A binder for the Pseudomonadota protein UPF0311 EHM87_19750 faces a mixed chemical problem: the site's strands and loops set nonpolar side chains, which favor burial, beside charges and exposed backbone, which need water or a polar partner.

Target sequence: MNAASPSAAVPTGAEPSSDATAVPAPVTLEPPGLAHLCDLVVTVSPALEAGQGPFGLRRVIPITGGVVRGPAMRGRVLPAGADFQVLTGGITSAHLDARYLIELDDGACIFVHNTALRHASAEVSGALMRGDPVPPEAVYFRCQPRFETGDPRWSWLGERQFIGRGERLPGAVRLTFWQVL

The starting design is a 71-residue minibinder that meets the site with two helices and their connecting loop: MSRAEREHNRRQAEYYLESFRQFVREDYPVEVLEHFVENFRHQAEDVGGSRAMERALAELERLLEEYRRRQ

A model of the two together, with the target as the first chain:
């Protein structure tokens, strides 16, 4: 391959490229749009720790309630569920796996399975673990929620992908979810 | 209790007070604020003997009562 580069004769450019069997070149697709789905505040109890296991430092953070607001989705977080966390890289990467129910104002119940990565420097991660305030821009906190419901008004949630971002507050997590268009 | 622990408790107390005031400004349901104060009460009890946290808890409870009366 590179053996021809220093003294490389220019390959003949006469070779046709109109062959019907040619594989098209890769192209860059347009980035998907995002539509605001909702904002949440999820209230939590202090972490319960199981310690260092084979997959990292295991924590479980009970969910005690919360609120959902948004253009289409309004309701409350039910006090049933938890965030199942594993910390890796010491404490700098948190792998979050939250599972809970929301009850919307129209009576629909939606199961939320929200997985996320939260990553920050060792200094900022230490502050997070102590419960100290940190600038939101110092923390990478992104999530990909999935939804399950038996309510036909909301079954379309199973036909779309969603992303979000989070911010840790004292005793709570603030989240915003968007539909990937 | 060490100097570092007292400083941490003071910062936690201030952080909870600021966050509560923000929730009030955002007009959150009183039930969310009740859970917020209950979580802090739990922390203050677990620490035990922190004047900063005890004062913040008393202030949070006063602010919550004010918020309830406005409803």
């Amino acid at each position: 391959m590179n053996a021809a580069s220093p003294s490389a004769a220019v390959p003949t450019g006469a070779e046709p490229s109109s062959d019907a069997t040619a594989v098209p070149a890769p192209v860059t697709l347009e980035p998907p749009g995002l539509a605001h789905l909702c904002d949440l505040v999820v209230t939590v109890s202090p972490a319960l720790e199981a310690g260092q296991g084979p997959f990292g430092l295991r924590r479980v953070i009970p969910i005690t309630g919360g609120v959902v607001r948004g253009p289409a989705m309004r309701g409350r977080v039910l006090p049933a569920g938890a965030d199942f966390q594993v910390l890796t890289g010491g404490i700098t990467s948190a792998h979050l796996d939250a599972r809970y129910l929301i009850e919307l104002d129209d009576g629909a119940c939606i199961f939320v399975h929200n997985t996320a990565l939260r990553h920050a420097s060792a200094e900022v991660s230490g502050a997070l673990m102590r419960g100290d305030p940190v600038p939101p821009e110092a923390v990478y906190f992104r999530c990909q929620p999935r939804f399950e419901t038996g309510d036909p008004r909301w079954s379309w949630l199973g036909e779309r992908q969603f992303i979000g971002r989070g911010e840790r507050l004292p005793g709570a997590v603030r989240l915003t979810f968007w539909q990937v268009l | 209790m060490s100097r570092a622990e007292r400083e941490h408790n003071r910062r936690q107390a201030e952080y909870y007070l600021e966050s509560f005031r923000q929730f009030v400004r955002e007009d959150y349901p009183v039930e969310v604020l009740e859970h917020f104060v209950e979580n802090f009460r739990h922390q203050a009890e677990d620490v035990g003997g922190s004047r900063a946290m005890e004062r913040a808890l008393a202030e949070l409870e006063r602010l919550l009562e004010e918020y309830r009366r406005r409803q």

All structures and binding effects here are computed, not measured in a laboratory.

## Mutant 1

Q: Which binds more tightly, the starting design or a mutant with Y to W at position 15 and H to Q at position 42?

A: The mutant, by prediction. In helix 1, W15 keeps tyrosine's contacts with target D132, P133 and P170, and its larger ring also reaches R168 and L169. Position 42, in helix 2, makes no lasting contact either way. Broader packing may help, though neither substitution is tested alone. Both enter the current lead.

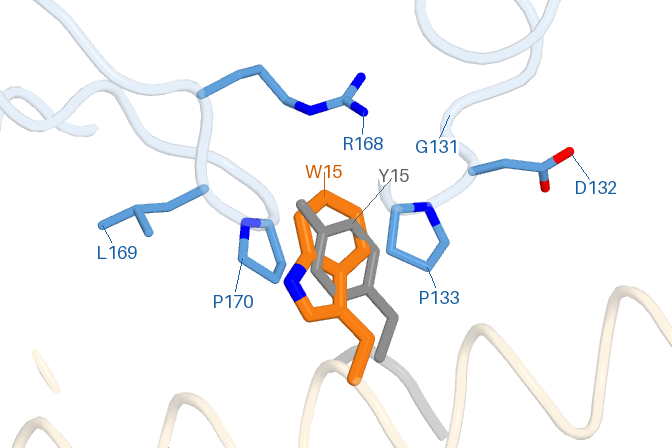
Y to W at position 15 near target D132, P133 and R168 to P170, with the old side chain gray, the new orange and the target blue. Throughout, dashed lines are the polar contacts of just the one model drawn; the discussion ignores those that don't recur across predictions.

## Mutant 2

Q: Might H to Y at position 8 with R to Y at position 11 weaken binding?

A: Yes, far poorer binding is expected. In the current lead, these helix 1 residues both engage target D132, H8 by a hydrogen bond and R11 by a salt bridge. The mutant cannot be placed reliably, so losing that charge pairing is only a possible cause.

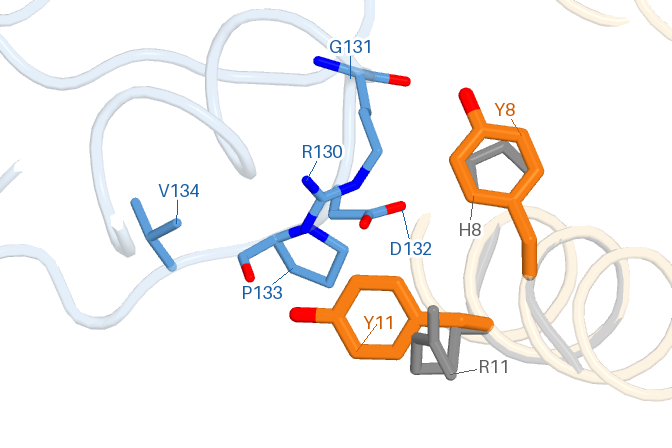
Tyrosines substituted at positions 8 and 11, overlaid on the earlier pose near target R130 to V134.

## Mutant 3

Q: Does H to Q at position 8 with D to G at position 27 improve or worsen binding?

A: It worsens predicted binding. Q8 trades the hydrogen bond to target D132 for packing and a backbone hydrogen bond at target R130. In the binder's loop, G27 loses a backbone hydrogen bond to target R69. Flexible glycine may loosen the loop, but either substitution could be responsible.

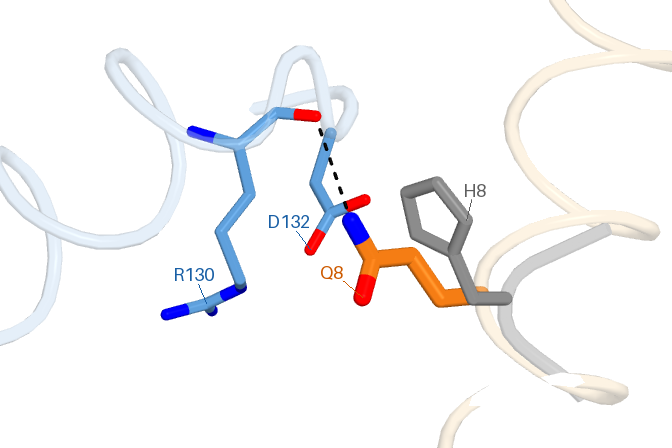
H to Q at position 8, with target R130 and D132.

## Mutant 4

Q: With H to F at position 8 and Q to E at position 12, is binding stronger or weaker?

A: Much weaker, as computed, with no dependable pose. Phenylalanine cannot reproduce H8's hydrogen bond to target D132. Glutamate cannot donate one to the target's G131 backbone as Q12 can, and its charge might repel D132.

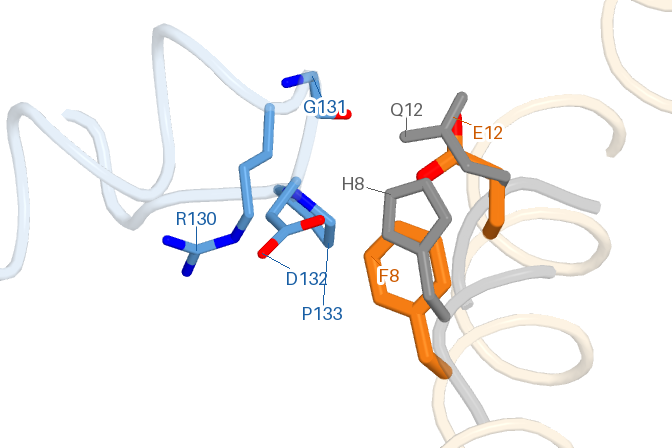
H to F at position 8 and Q to E at position 12, near target R130 to P133.

## Mutant 5

Q: Compare F to L at position 36 with the current lead: which binds more tightly?

A: The mutant is predicted to, and L36 is carried forward. Both side chains rest against target P170 from helix 2. Smaller leucine may fit more comfortably, but the unchanged contact does not explain the gain.

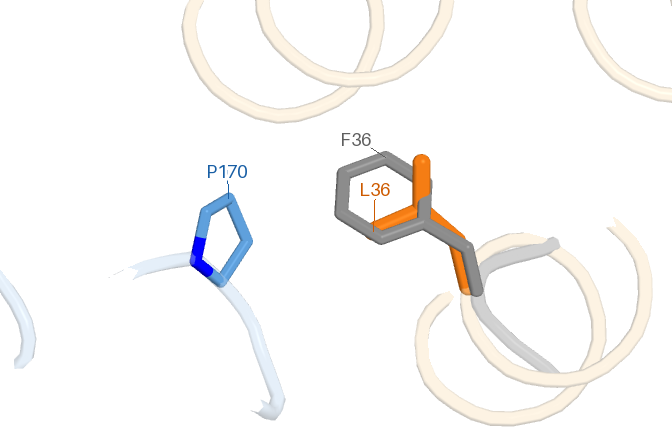
F to L at position 36, beside target P170.

## Mutant 6

Q: Would E to D at position 26 with Y to V at position 28 bind more poorly?

A: Yes, a large loss is expected. At the end of helix 1, D26 keeps the salt bridge to target R174 but loses a backbone hydrogen bond to R69. The loop's Y28 covers target V41, V67 and R69, whereas valine only grazes V67, probably for lack of reach. Binder R11 also loses its salt bridge.

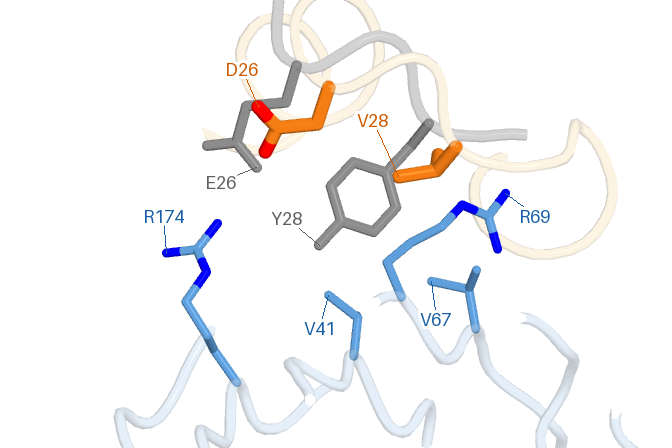
E to D at position 26 and Y to V at position 28, with target V41, V67, R69 and R174.

## Mutant 7

Q: Does H to Q at position 8 with H to N at position 35 help or hurt binding?

A: It greatly improves predicted binding, and both substitutions join the current lead. Q8 again shifts from target D132 to R130. In helix 2, N35 keeps the packing against target T43, but exchanges hydrogen bonds to the V44 and G171 backbones for ones to T43 and the T64 backbone. A compact amide may suit these strands. Since Q8 also appears in the weaker mutant 3, N35 is the likelier contributor, though it is not isolated.

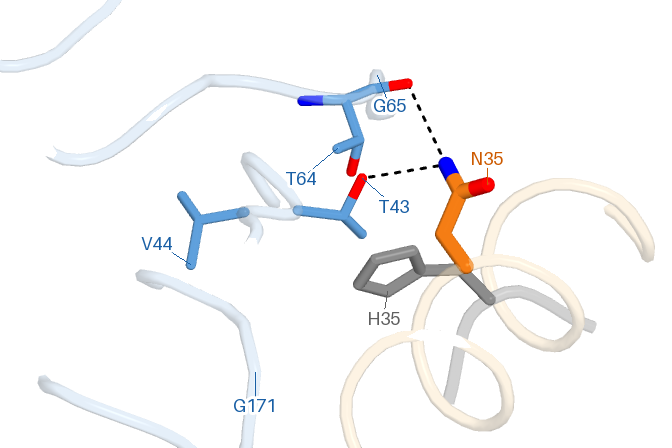
H to N at position 35, with target T43, V44, T64 and G171.

## Mutant 8

Q: Stronger or weaker: which word fits W to Y at position 15 with N to R at position 35?

A: Weaker, by a wide predicted margin. Y15 stops packing against target R168 and L169, though it hydrogen bonds to the R168 backbone. R35 keeps the bond to target T64 but loses that to T43. Elsewhere, binder Y28 loses contact with target R69 and R174. Long, charged arginine may unsettle the fit, but the two effects cannot be separated here.

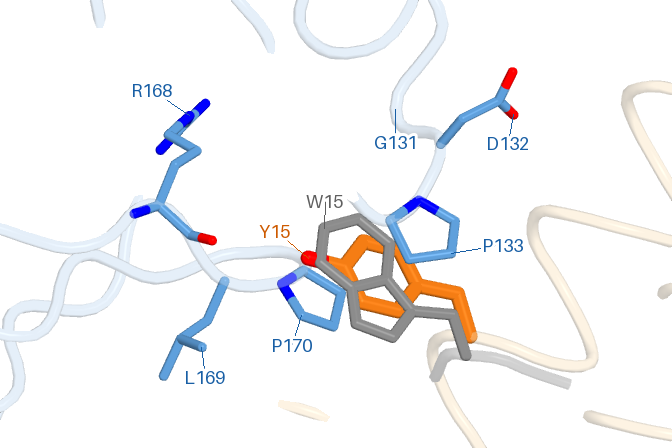
W to Y at position 15, with target G131 to P133 and R168 to P170.

## Mutant 9

Q: Which binds more tightly, the current lead or a mutant with Y to R at position 28 and L to A at position 36?

A: The current lead, by far, in the prediction. The mutant sits differently: R28 leaves the target's V41 and V67 patch for W156, near the like charge of R160, and A36 meets target A72 instead of G171. Removing two sizeable nonpolar surfaces plausibly undermines the original pose.

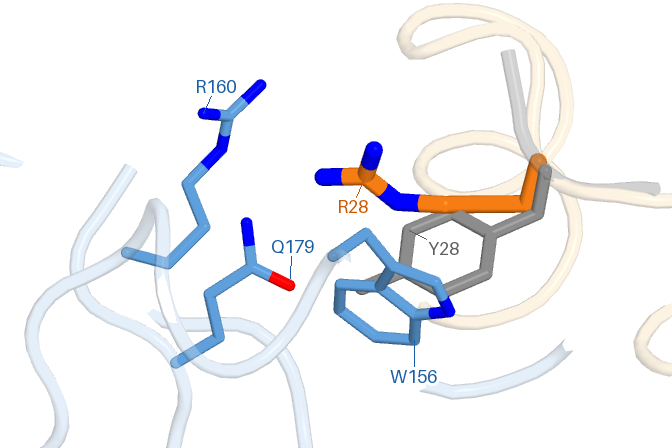
Y to R at position 28 near target W156, R160 and Q179, with the old binder overlaid on the new pose.

## Mutant 10

Q: Might W to R at position 15 with Q to E at position 42 reduce binding?

A: Yes, poorer binding is expected. R15 gains a salt bridge to target D132 but gives up R168, L169 and P170. Position 42 touches target P46 either way. The new charge pair apparently fails to repay the lost ring packing, although E42 may contribute.

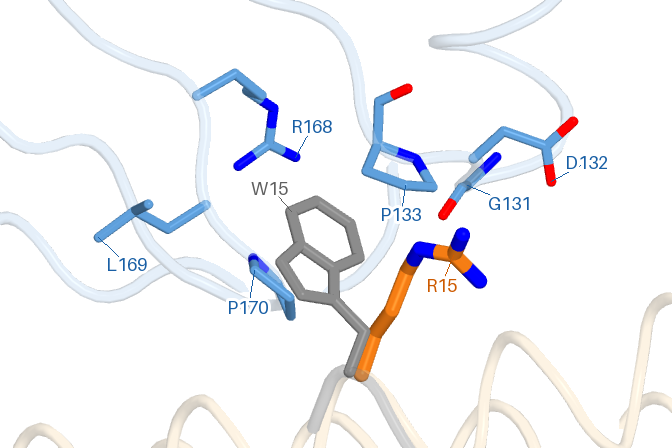
W to R at position 15, with target G131 to P133 and R168 to P170.

## Mutant 11

Q: Is binding improved or worsened by E to Y at position 26 with V to M at position 32?

A: It is predicted to worsen sharply, and no trustworthy pose emerges. Tyrosine cannot replace E26's salt bridge to target R174. In helix 2, methionine may be too long where V32 lies against target G66 and V67.

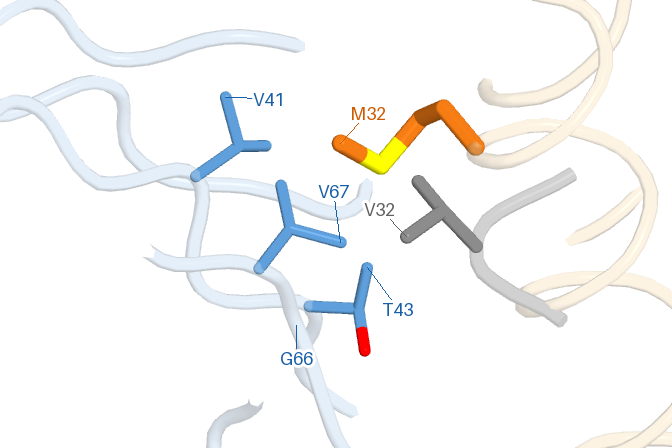
V to M at position 32, with target V41, T43, G66 and V67.

## Mutant 12

Q: Does P to V at position 29 with V to S at position 32 make binding stronger or weaker?

A: Far weaker, as modelled, and the placement is uncertain. Both original residues contact target V67. Losing proline may relax the binder's loop, while polar serine offers little to a hydrophobic patch.

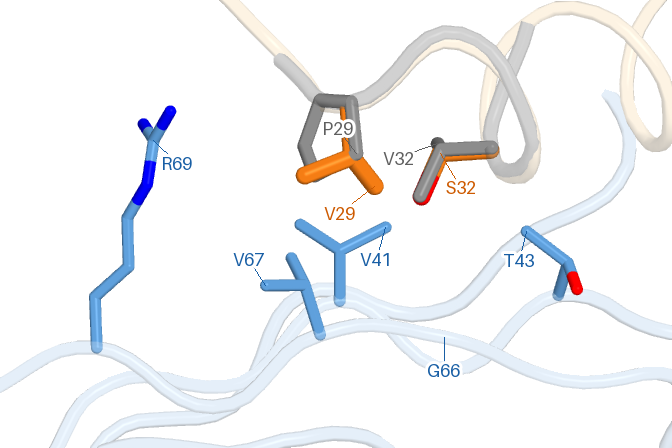
P to V at position 29 and V to S at position 32, overlaid on the earlier pose near target G66 and V67.

## Mutant 13

Q: Set E to V at position 26 with L to K at position 36 against the current lead: which binds better?

A: The current lead is expected to bind much better. Valine removes the charge that pairs with target R174, and lysine puts a charge where L36 packs against target G171. Either could be costly, but the mutant's pose is too uncertain to tell.

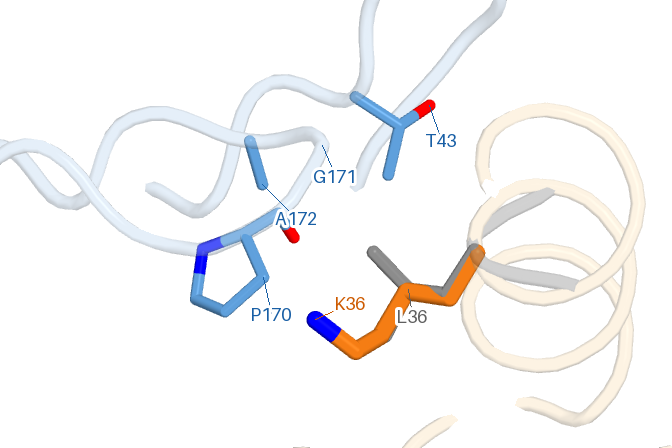
L to K at position 36, overlaid on the earlier pose near target T43 and P170 to A172.

## Mutant 14

Q: Might W to Y at position 15 with Y to H at position 16 bind more poorly?

A: No, better binding is predicted, and both substitutions are kept. Y15 retains target G131 to P133 and P170 but releases R168 and L169. H16 touches target P170, as tyrosine does. Nearby, binder Q12 gains hydrogen bonds to the target's R130 and G131 backbones, while binder E26 and Y28 lose hydrogen bonds. Smaller rings may let helix 1 settle better. Y15 also occurs in mutant 8, so the accompanying substitution seems to matter.

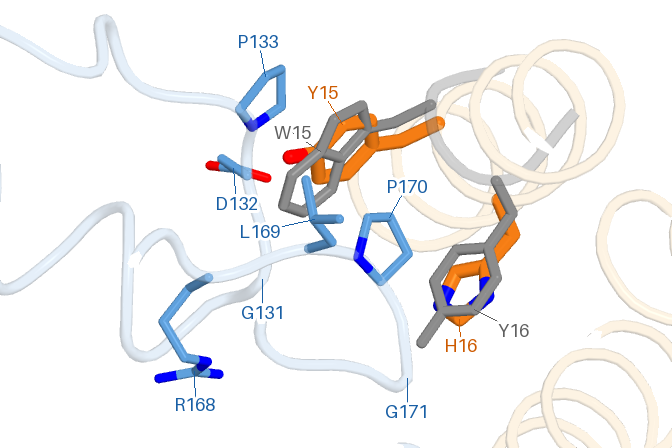
W to Y at position 15 and Y to H at position 16, with target G131 to P133 and R168 to G171.

## Mutant 15

Q: Does F to K at position 23 with P to F at position 29 improve or worsen binding?

A: It greatly worsens computed binding and leaves the pose unresolved. F23, in helix 1, covers target V41 and L169, a nonpolar surface probably ill suited to lysine. Phenylalanine at 29 may also crowd target V67 or reshape the binder's loop.

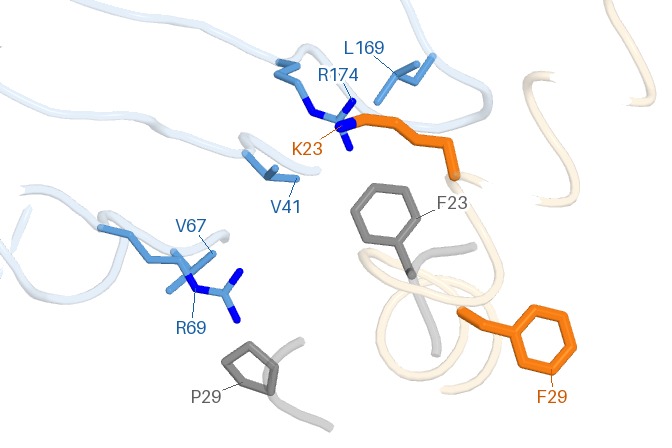
F to K at position 23 and P to F at position 29, overlaid on the earlier pose near target V41, V67 and L169.

## Mutant 16

Q: With Y to K at both positions 15 and 28, is binding stronger or weaker?

A: Much weaker binding is predicted, in a different pose. K15 has no lasting contact, and K28 leaves target V41, V67 and R69 for W156 and Q179, close to positively charged R160. Lysines seem poor replacements for broad rings here.

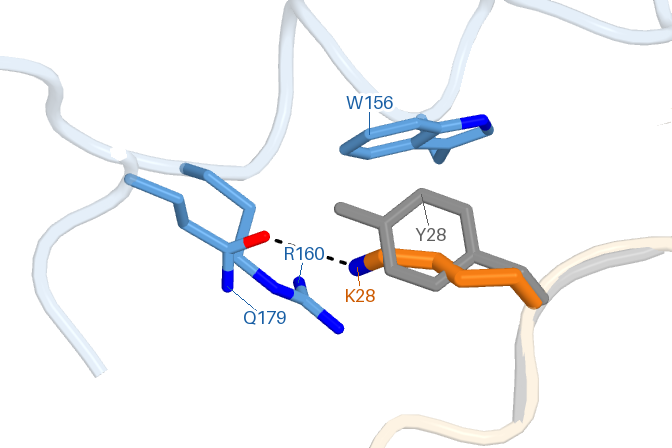
Y to K at position 28 near target W156, R160 and Q179, with the old binder overlaid on the new pose.

## The final design

The best design is mutant 14, predicted to bind far better than the start. It carries Q8, H16, N35, L36 and Q42, with position 15 back to tyrosine: MSRAEREQNRRQAEYHLESFRQFVREDYPVEVLENLVENFRQQAEDVGGSRAMERALAELERLLEEYRRRQ

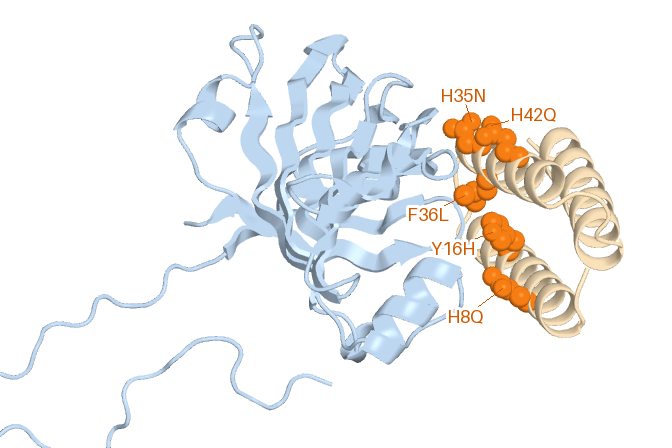
The final complex, with the target pale blue, the binder pale orange and side chains that differ from the start as orange spheres.

The predictions favor a nonpolar cluster of binder F23, Y28, P29 and V32 over target V41, V67 and L169. They favor rings at binder positions 15 and 16 against target P170, and leucine over phenylalanine at 36, the only substitution tested alone. Around these, the preferred polar partners are binder N35 for target T43 and T64, Q12 for the target's R130 and G131 backbones, R11 for target D132, and E26 for target R174.

They disfavor positive charges at binder positions 15, 23, 28, 35 and 36, shrinking Y28, and replacing E26, D27, P29 or V32, though each of these warnings rests on paired substitutions.